# Editing a minibinder against a HerA helicase domain

A tryptophan, with its broad double ring, stood out among the side chains of a mostly helical site on the target, a helicase HerA central domain-containing protein from Vibrionaceae. An 86-residue minibinder met this site through its third and fourth helices. Every structure and binding outcome here was computed, not measured.

Target sequence: MPKNANNTLRNDHGFYVATSEGGKTSALKLLPRIKATDQVIFFDPYGDYHGHFKGQAVTVCHTIGEFYKAAAAGRKSAKPFKIAYTPPIARQRDFDLFCGVAWSLGNGKHRKRLHCVLEEVAQFCQGNAKADGYLGNLISVGRKFGLVVSTLFQRGQEVPKTIIGNSTYKWIGMQERDKDAAYLAEETGVPFEEIKSLVQLEYIIKLPGHKTNYQRGKLRFKTKLAA

Starting binder: MRSYKEIRAEFEAMDPNEETLEKLMEVFKELYEDGEIDEILYNAFDALYEMFKKKHPDGATPEQVKDLRDNILDLYEEVQELAEKE

In silico complex, binder last:
Amino acid sequence: MPKNANNTLRNDHGFYVATSEGGKTSALKLLPRIKATDQVIFFDPYGDYHGHFKGQAVTVCHTIGEFYKAAAAGRKSAKPFKIAYTPPIARQRDFDLFCGVAWSLGNGKHRKRLHCVLEEVAQFCQGNAKADGYLGNLISVGRKFGLVVSTLFQRGQEVPKTIIGNSTYKWIGMQERDKDAAYLAEETGVPFEEIKSLVQLEYIIKLPGHKTNYQRGKLRFKTKLAA
Amino acid sequence: MRSYKEIRAEFEAMDPNEETLEKLMEVFKELYEDGEIDEILYNAFDALYEMFKKKHPDGATPEQVKDLRDNILDLYEEVQELAEKE
């Protein structure tokens, strides 16, 4: 069990759902939900976070032992860190090991919460029962120990409803099919026509409370002016 | 005491069942109490085992047991190998 259960911590879990080119990874990198001052670990099977994140170099680990050692060392203080786990070939075992280590790093009295970013979660939710293996435990109980889970996936139907229901930050980008948009409308309360109309890099963020508590935006990248 | 190689050899020689996993967890609890592994590493092993039990409430196949055993032993061995390089 992680240290120092703390029932006063808020649920700030989130998800980012969009078709493969809809900008979900870019949204996590660009929008202010996760900050340069945060401690962040990434399950990063495809290296989406290699390089830098919010102006900080990302430490890349290719074995679970390297990941454990780097993350455990970082959690000894309140200093920011960004640590990615990129196994050579990501299998269910690698996801499970990441989640076990993430859970063990929980501490409800730590000055910094630990952001746990999980890429491509749909592949690793298969075979999970309702309350649901390693990911389910993080998103259902991890709040008390200062864990903040962010999940990224392409279609809402591919993940357990627990992920959608336990996330207070709901980032929705472009959906490929009308039935994908309809599913998200049902699960989030955002109107179907709002979701259906999203184009590349447009998004809706649904926040907790009344079904009208959502806002629309578009990702913007800094560009150099052509010479 | 026993090296991580001796621990793996011992558990690979056992039948892969839930009693074997319980014995493996007892070994790591002893290593933690003796100061050979820290609390974070022991808690990671405990989390893997507790979540495994939730995934298999009616029991696990020998292959499922082997998978968890090997995941825990691989993490332990990788951590120990890194410590030996330092």

In each round, a script edited the best binder so far, called the template.

## Round 1: p.Glu39Lys and p.Leu75Val

The predicted interaction of this variant lost strength against the template. Binder Glu39 had formed a salt bridge with target Lys3, which a second lysine could not supply. Binder Leu75 had touched target Ile64 and Leu97, while the shorter valine reached only Ile64. Either loss could have mattered.

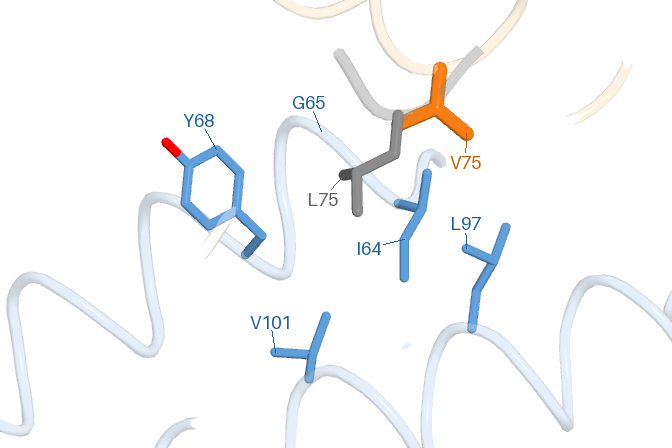
The p.Leu75Val edit, old side chain gray and new orange, with target Ile64 and Leu97 in blue. These views use one predicted model apiece and draw its polar contacts as dashes; only those that persist from model to model count as bonds in the text.

## Round 2: p.Leu68Lys and p.Asn71Asp

These edits weakened predicted binding. Binder Lys68 gained a hydrogen bond to target Tyr134. Binder Asp71 replaced a hydrogen bond to target Arg93 with a salt bridge, but lost target Leu97. The new charges perhaps cost more in shed water than their contacts repaid.

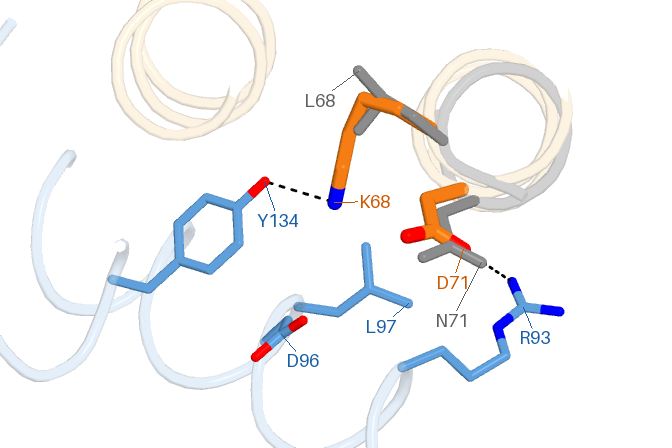
Edits p.Leu68Lys and p.Asn71Asp, with target Arg93, Leu97 and Tyr134.

## Round 3: p.Ala44Tyr and p.Asn71Arg

After these edits, the binder was predicted to hold on far more loosely than the template. Binder Ala44 had rested against target Val101, and binder Asn71 against target Arg93 and Leu97. The larger replacements may have crowded the interface, but the variant could not be placed reliably.

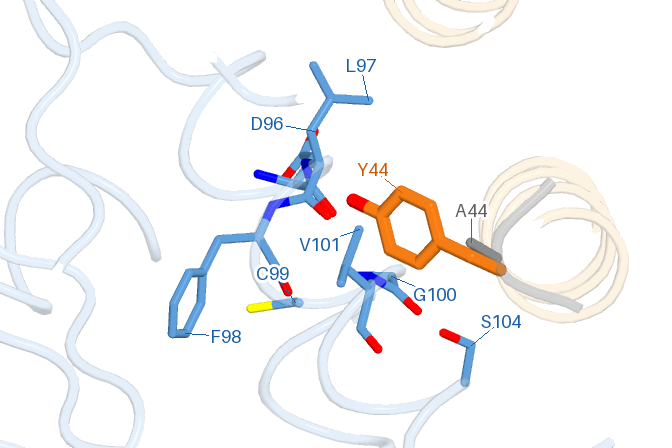
Edit p.Ala44Tyr, overlaid on the template's pose, near target Gly100 and Val101.

## Round 4: p.Glu39Leu and p.Leu75Ile

Modelled recognition of the target was far poorer in this variant. No trustworthy bound arrangement emerged. Leucine at binder position 39 could not keep the salt bridge to target Lys3, and isoleucine's early branch may have fitted badly against target Ile64 and Leu97.

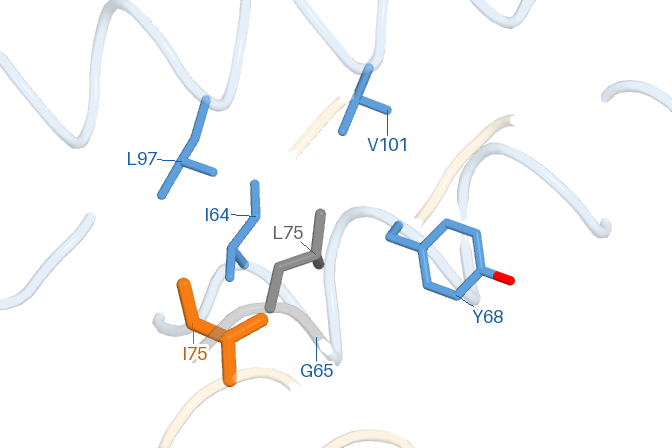
Edit p.Leu75Ile, with target Ile64, Tyr68 and Leu97.

## Round 5: p.Ile40Asp and p.Asp67Glu

The computed interaction gained strength, and this variant became the template. In helix 3, binder Ile40 had touched target Tyr68, Ser104 and Leu105; aspartate instead formed a salt bridge with target Lys76. In helix 4, the longer Glu67 just grazed target Arg93. Both edits offered negative charge to positive partners, but their contributions could not be separated.

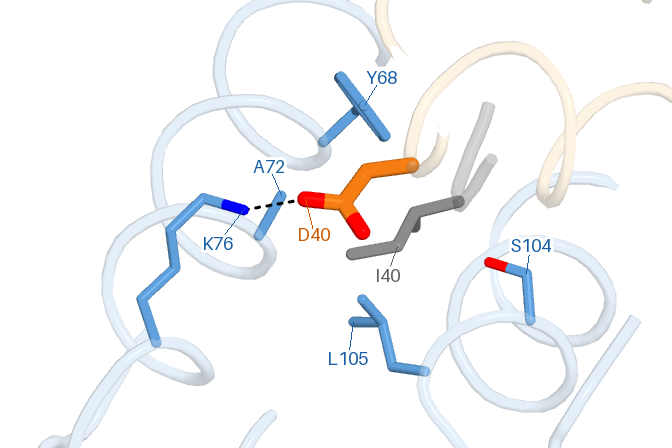
Edit p.Ile40Asp, with target Tyr68, Lys76 and Ser104.

## Round 6: p.Leu48Phe and p.Lys54Val

This pair greatly weakened predicted binding. Binder Phe48 kept leucine's contacts with target Leu97 and Gly100 and added Val101, while binder Val54 lost lysine's hydrogen bond to target Asn137. The ring may have been too bulky, or the bond valuable.

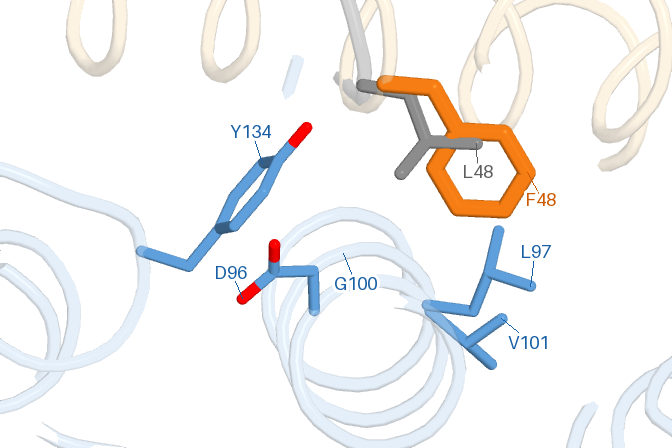
Edit p.Leu48Phe, with target Leu97, Gly100 and Val101.

## Round 7: p.Asp46Asn and p.Ala47Val

With these edits, the binder was expected to grip far more loosely. Binder position 46 lost contact with target Met1. Binder Val47 touched target Gly100 as well as Trp103 and Ser104, but neighboring contacts shifted, possibly because valine needed more room than alanine.

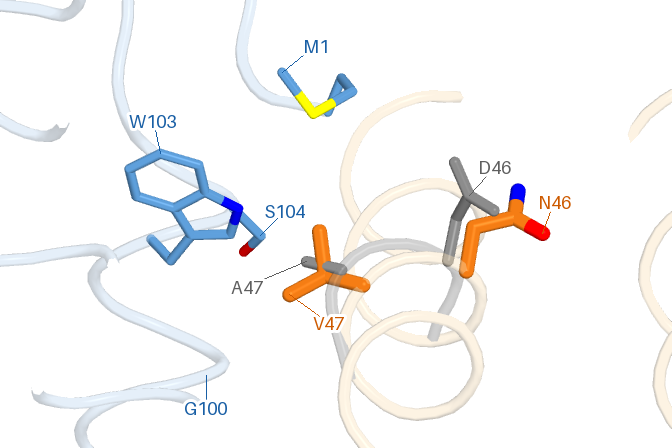
Edits p.Asp46Asn and p.Ala47Val, with target Met1, Gly100 and Trp103.

## Round 8: p.Asp46Glu and p.Met51Glu

Predicted recognition was far poorer in this variant. Binder Glu46 still touched target Met1. Binder Glu51 hydrogen-bonded to target Asn137 but gave up methionine's contacts with target Cys99 and Trp103. A charge probably suited this largely nonpolar patch poorly.

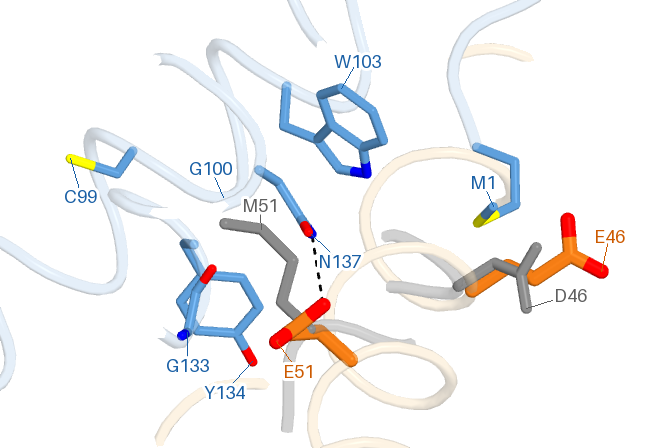
Edits p.Asp46Glu and p.Met51Glu, with target Met1, Trp103 and Asn137.

## Round 9: p.Ala47Gly and p.Glu67Arg

This variant's modelled interaction lost a great deal of strength. Binder Ala47 had nestled against target Trp103 and Ser104, whereas glycine, which also tends to destabilize helices, only brushed target Met1 and Trp103. Binder position 67 traded a faint contact with target Arg93 for one with Asp96.

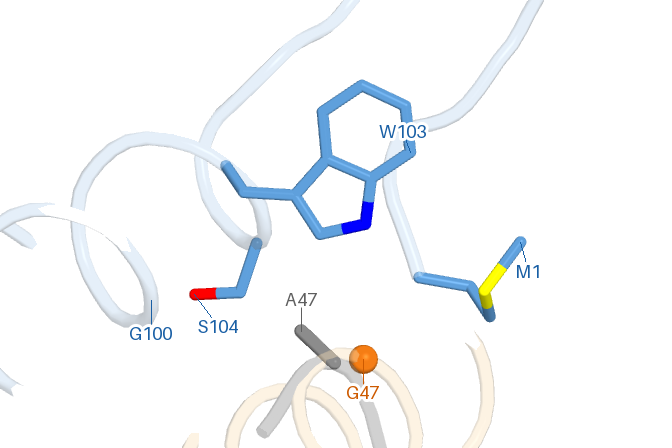
Edit p.Ala47Gly, with target Trp103 and Ser104.

## Round 10: p.Lys55Asn and p.Leu75Ile

These edits sharply weakened computed binding. Binder Asn55 lay against target Gly133 and Tyr134, without lysine's salt bridge to target Asp96 or backbone hydrogen bond to Asp132. Binder Ile75 kept target Ile64 but lost Tyr68. As in round 4, isoleucine's shape was a possible cause.

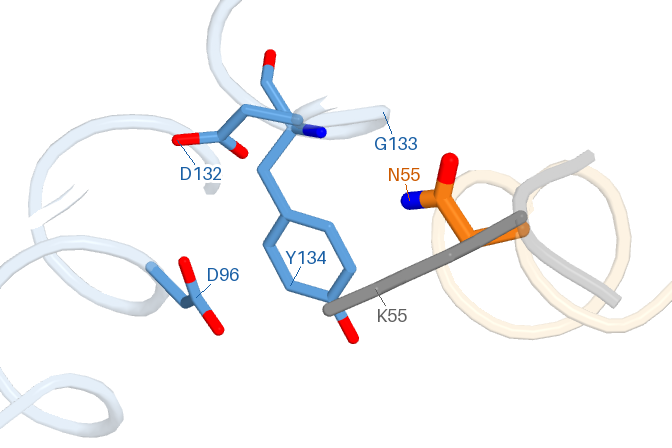
Edit p.Lys55Asn, with target Asp96, Asp132 and Tyr134.

## Round 11: p.Asn43Phe and p.Glu67Asp

After this pair, the binder's predicted hold was far looser. Binder Asn43 had shared a backbone hydrogen bond with target Met1; phenylalanine leaned on target Lys3 instead. The shorter binder Asp67 no longer reached target Arg93. Losing either polar partner may have contributed.

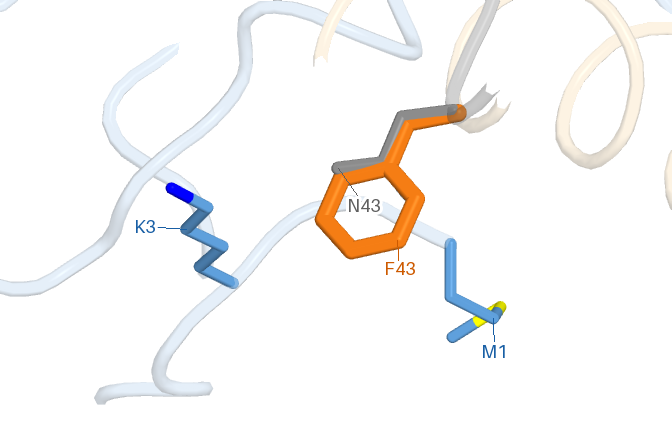
Edit p.Asn43Phe, with target Met1 and Lys3.

## Round 12: p.Asp40Ile and p.Glu78Gln

Predicted recognition was about the same in this variant, and the template stayed. Binder Ile40 exchanged the salt bridge to target Lys76 for its original contacts with target Tyr68, Ser104 and Leu105. Binder Gln78 kept glutamate's hydrogen bonds to the backbone of target Ile64 and Gly65. Both positions apparently allowed alternatives, unless opposing effects cancelled.

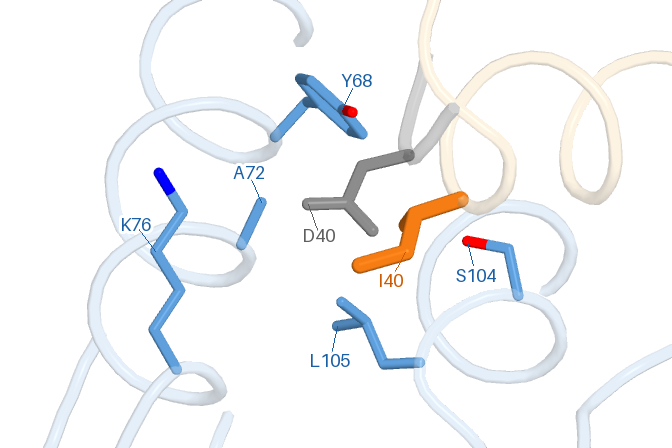
Edit p.Asp40Ile, with target Tyr68, Lys76 and Leu105.

## Round 13: p.Glu10Ile and p.Asp46Asn

The computed interaction lost strength with this pair. Binder position 10, in helix 1, had no lasting target contact before or after, while binder Asn46 retained only a trace of the contact with target Met1. The asparagine seemed the likelier cause, and the steeper fall in round 7 suggested that binder Val47 had added its own penalty.

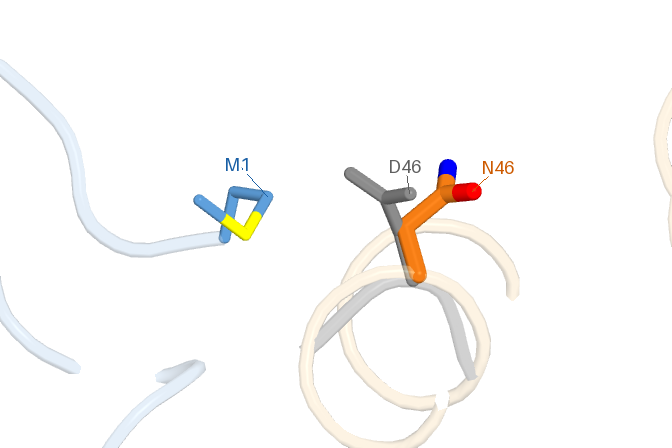
Edit p.Asp46Asn, beside target Met1.

## Round 14: p.Asp46Phe and p.Glu86Tyr

These edits weakened predicted binding severely. Binder Phe46 still touched target Met1, so contacts revealed little there. At the binder's C-terminus, Tyr86 lost glutamate's salt bridge with target Lys69, plausibly loosening that edge of the interface.

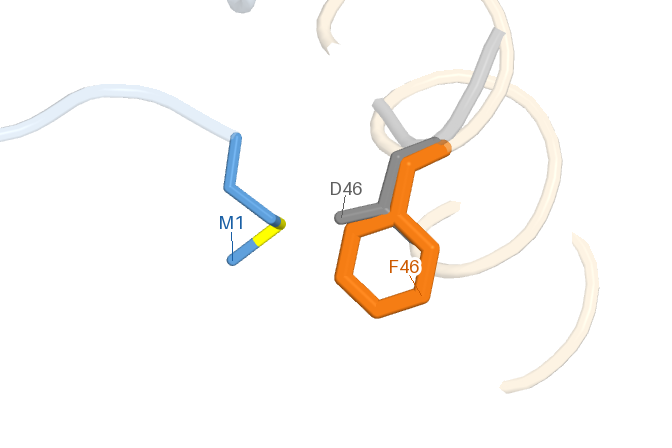
Edit p.Asp46Phe, beside target Met1.

## Round 15: p.Met51Leu and p.Lys55Ile

After these edits, the binder was predicted to hold on more tightly, and it became the template. Binder Leu51 lost target Cys99 but kept Trp103, Tyr134 and Asn137. Binder Ile55 gave up bonds to target Asp96 and Asp132 and settled against Gly133 and Tyr134. Together, two nonpolar side chains may have suited this aromatic patch better.

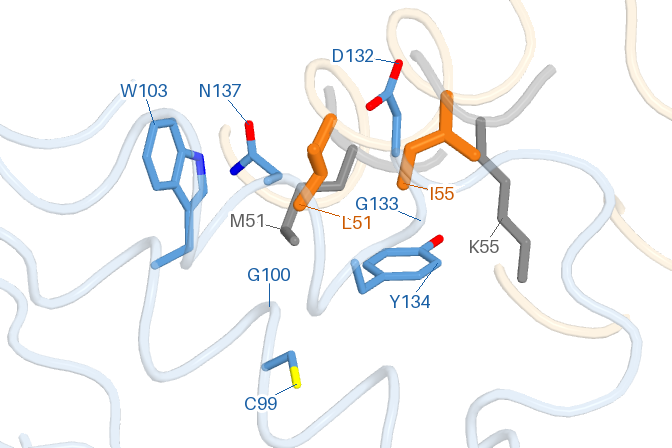
Edits p.Met51Leu and p.Lys55Ile, with target Trp103, Gly133 and Tyr134.

## Round 16: p.Lys54Tyr and p.Asn71Asp

Modelled recognition was far poorer in this variant. Binder Tyr54 touched target Asn137 without lysine's hydrogen bond. Binder Asn71 had hydrogen-bonded to both the side chain and backbone of target Arg93; aspartate formed a salt bridge instead. The lost bonds may have been worth more, consistent with rounds 2 and 6.

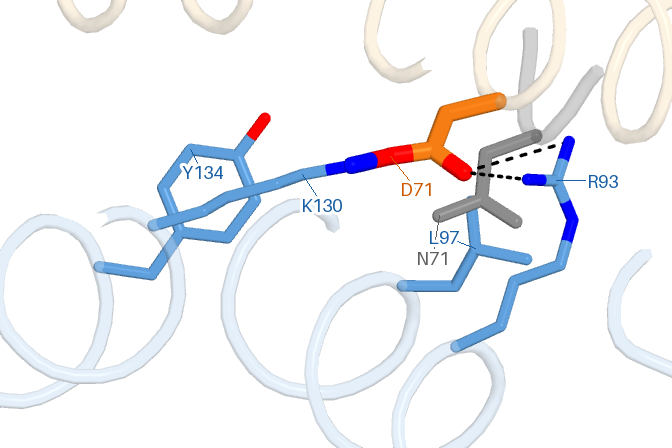
Edit p.Asn71Asp, with target Arg93 and Leu97.

## The best design

The round 15 template was the best overall, with predicted binding far stronger than the starting binder's. It carried p.Ile40Asp, p.Met51Leu, p.Lys55Ile and p.Asp67Glu.

Final binder: MRSYKEIRAEFEAMDPNEETLEKLMEVFKELYEDGEIDEDLYNAFDALYELFKKIHPDGATPEQVKELRDNILDLYEEVQELAEKE

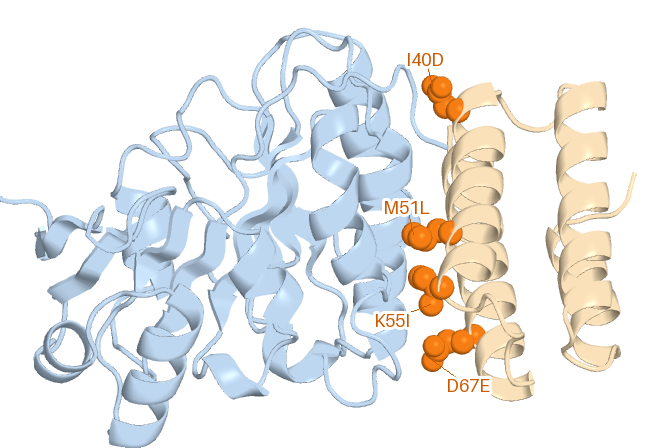
The final complex, target pale blue and binder pale orange, with side chains changed from the start as orange spheres.

## What this target wants

Edits always came in pairs, so preferences at single positions remained inferences. The predictions favored a nonpolar center on the binder: Leu51 and Ile55 on the patch around target Trp103 and Tyr134, Leu48 against target Leu97, Leu75 against target Ile64 and Tyr68, and small alanines at binder positions 44 and 47.

Around it, they favored polar partners: binder Asn71 for target Arg93, Lys54 for target Asn137, Glu86 for target Lys69, and glutamate or glutamine at 78 for the target backbone. Binder position 40 accepted either aspartate facing target lysines or isoleucine against target Tyr68 and Leu105.

The predictions argued against extra bulk at binder positions 43, 44, 47 and 48, glycine at 47, charge at 51 or 71, valine or isoleucine at 75, and replacing Glu39, Asp46 or Glu67.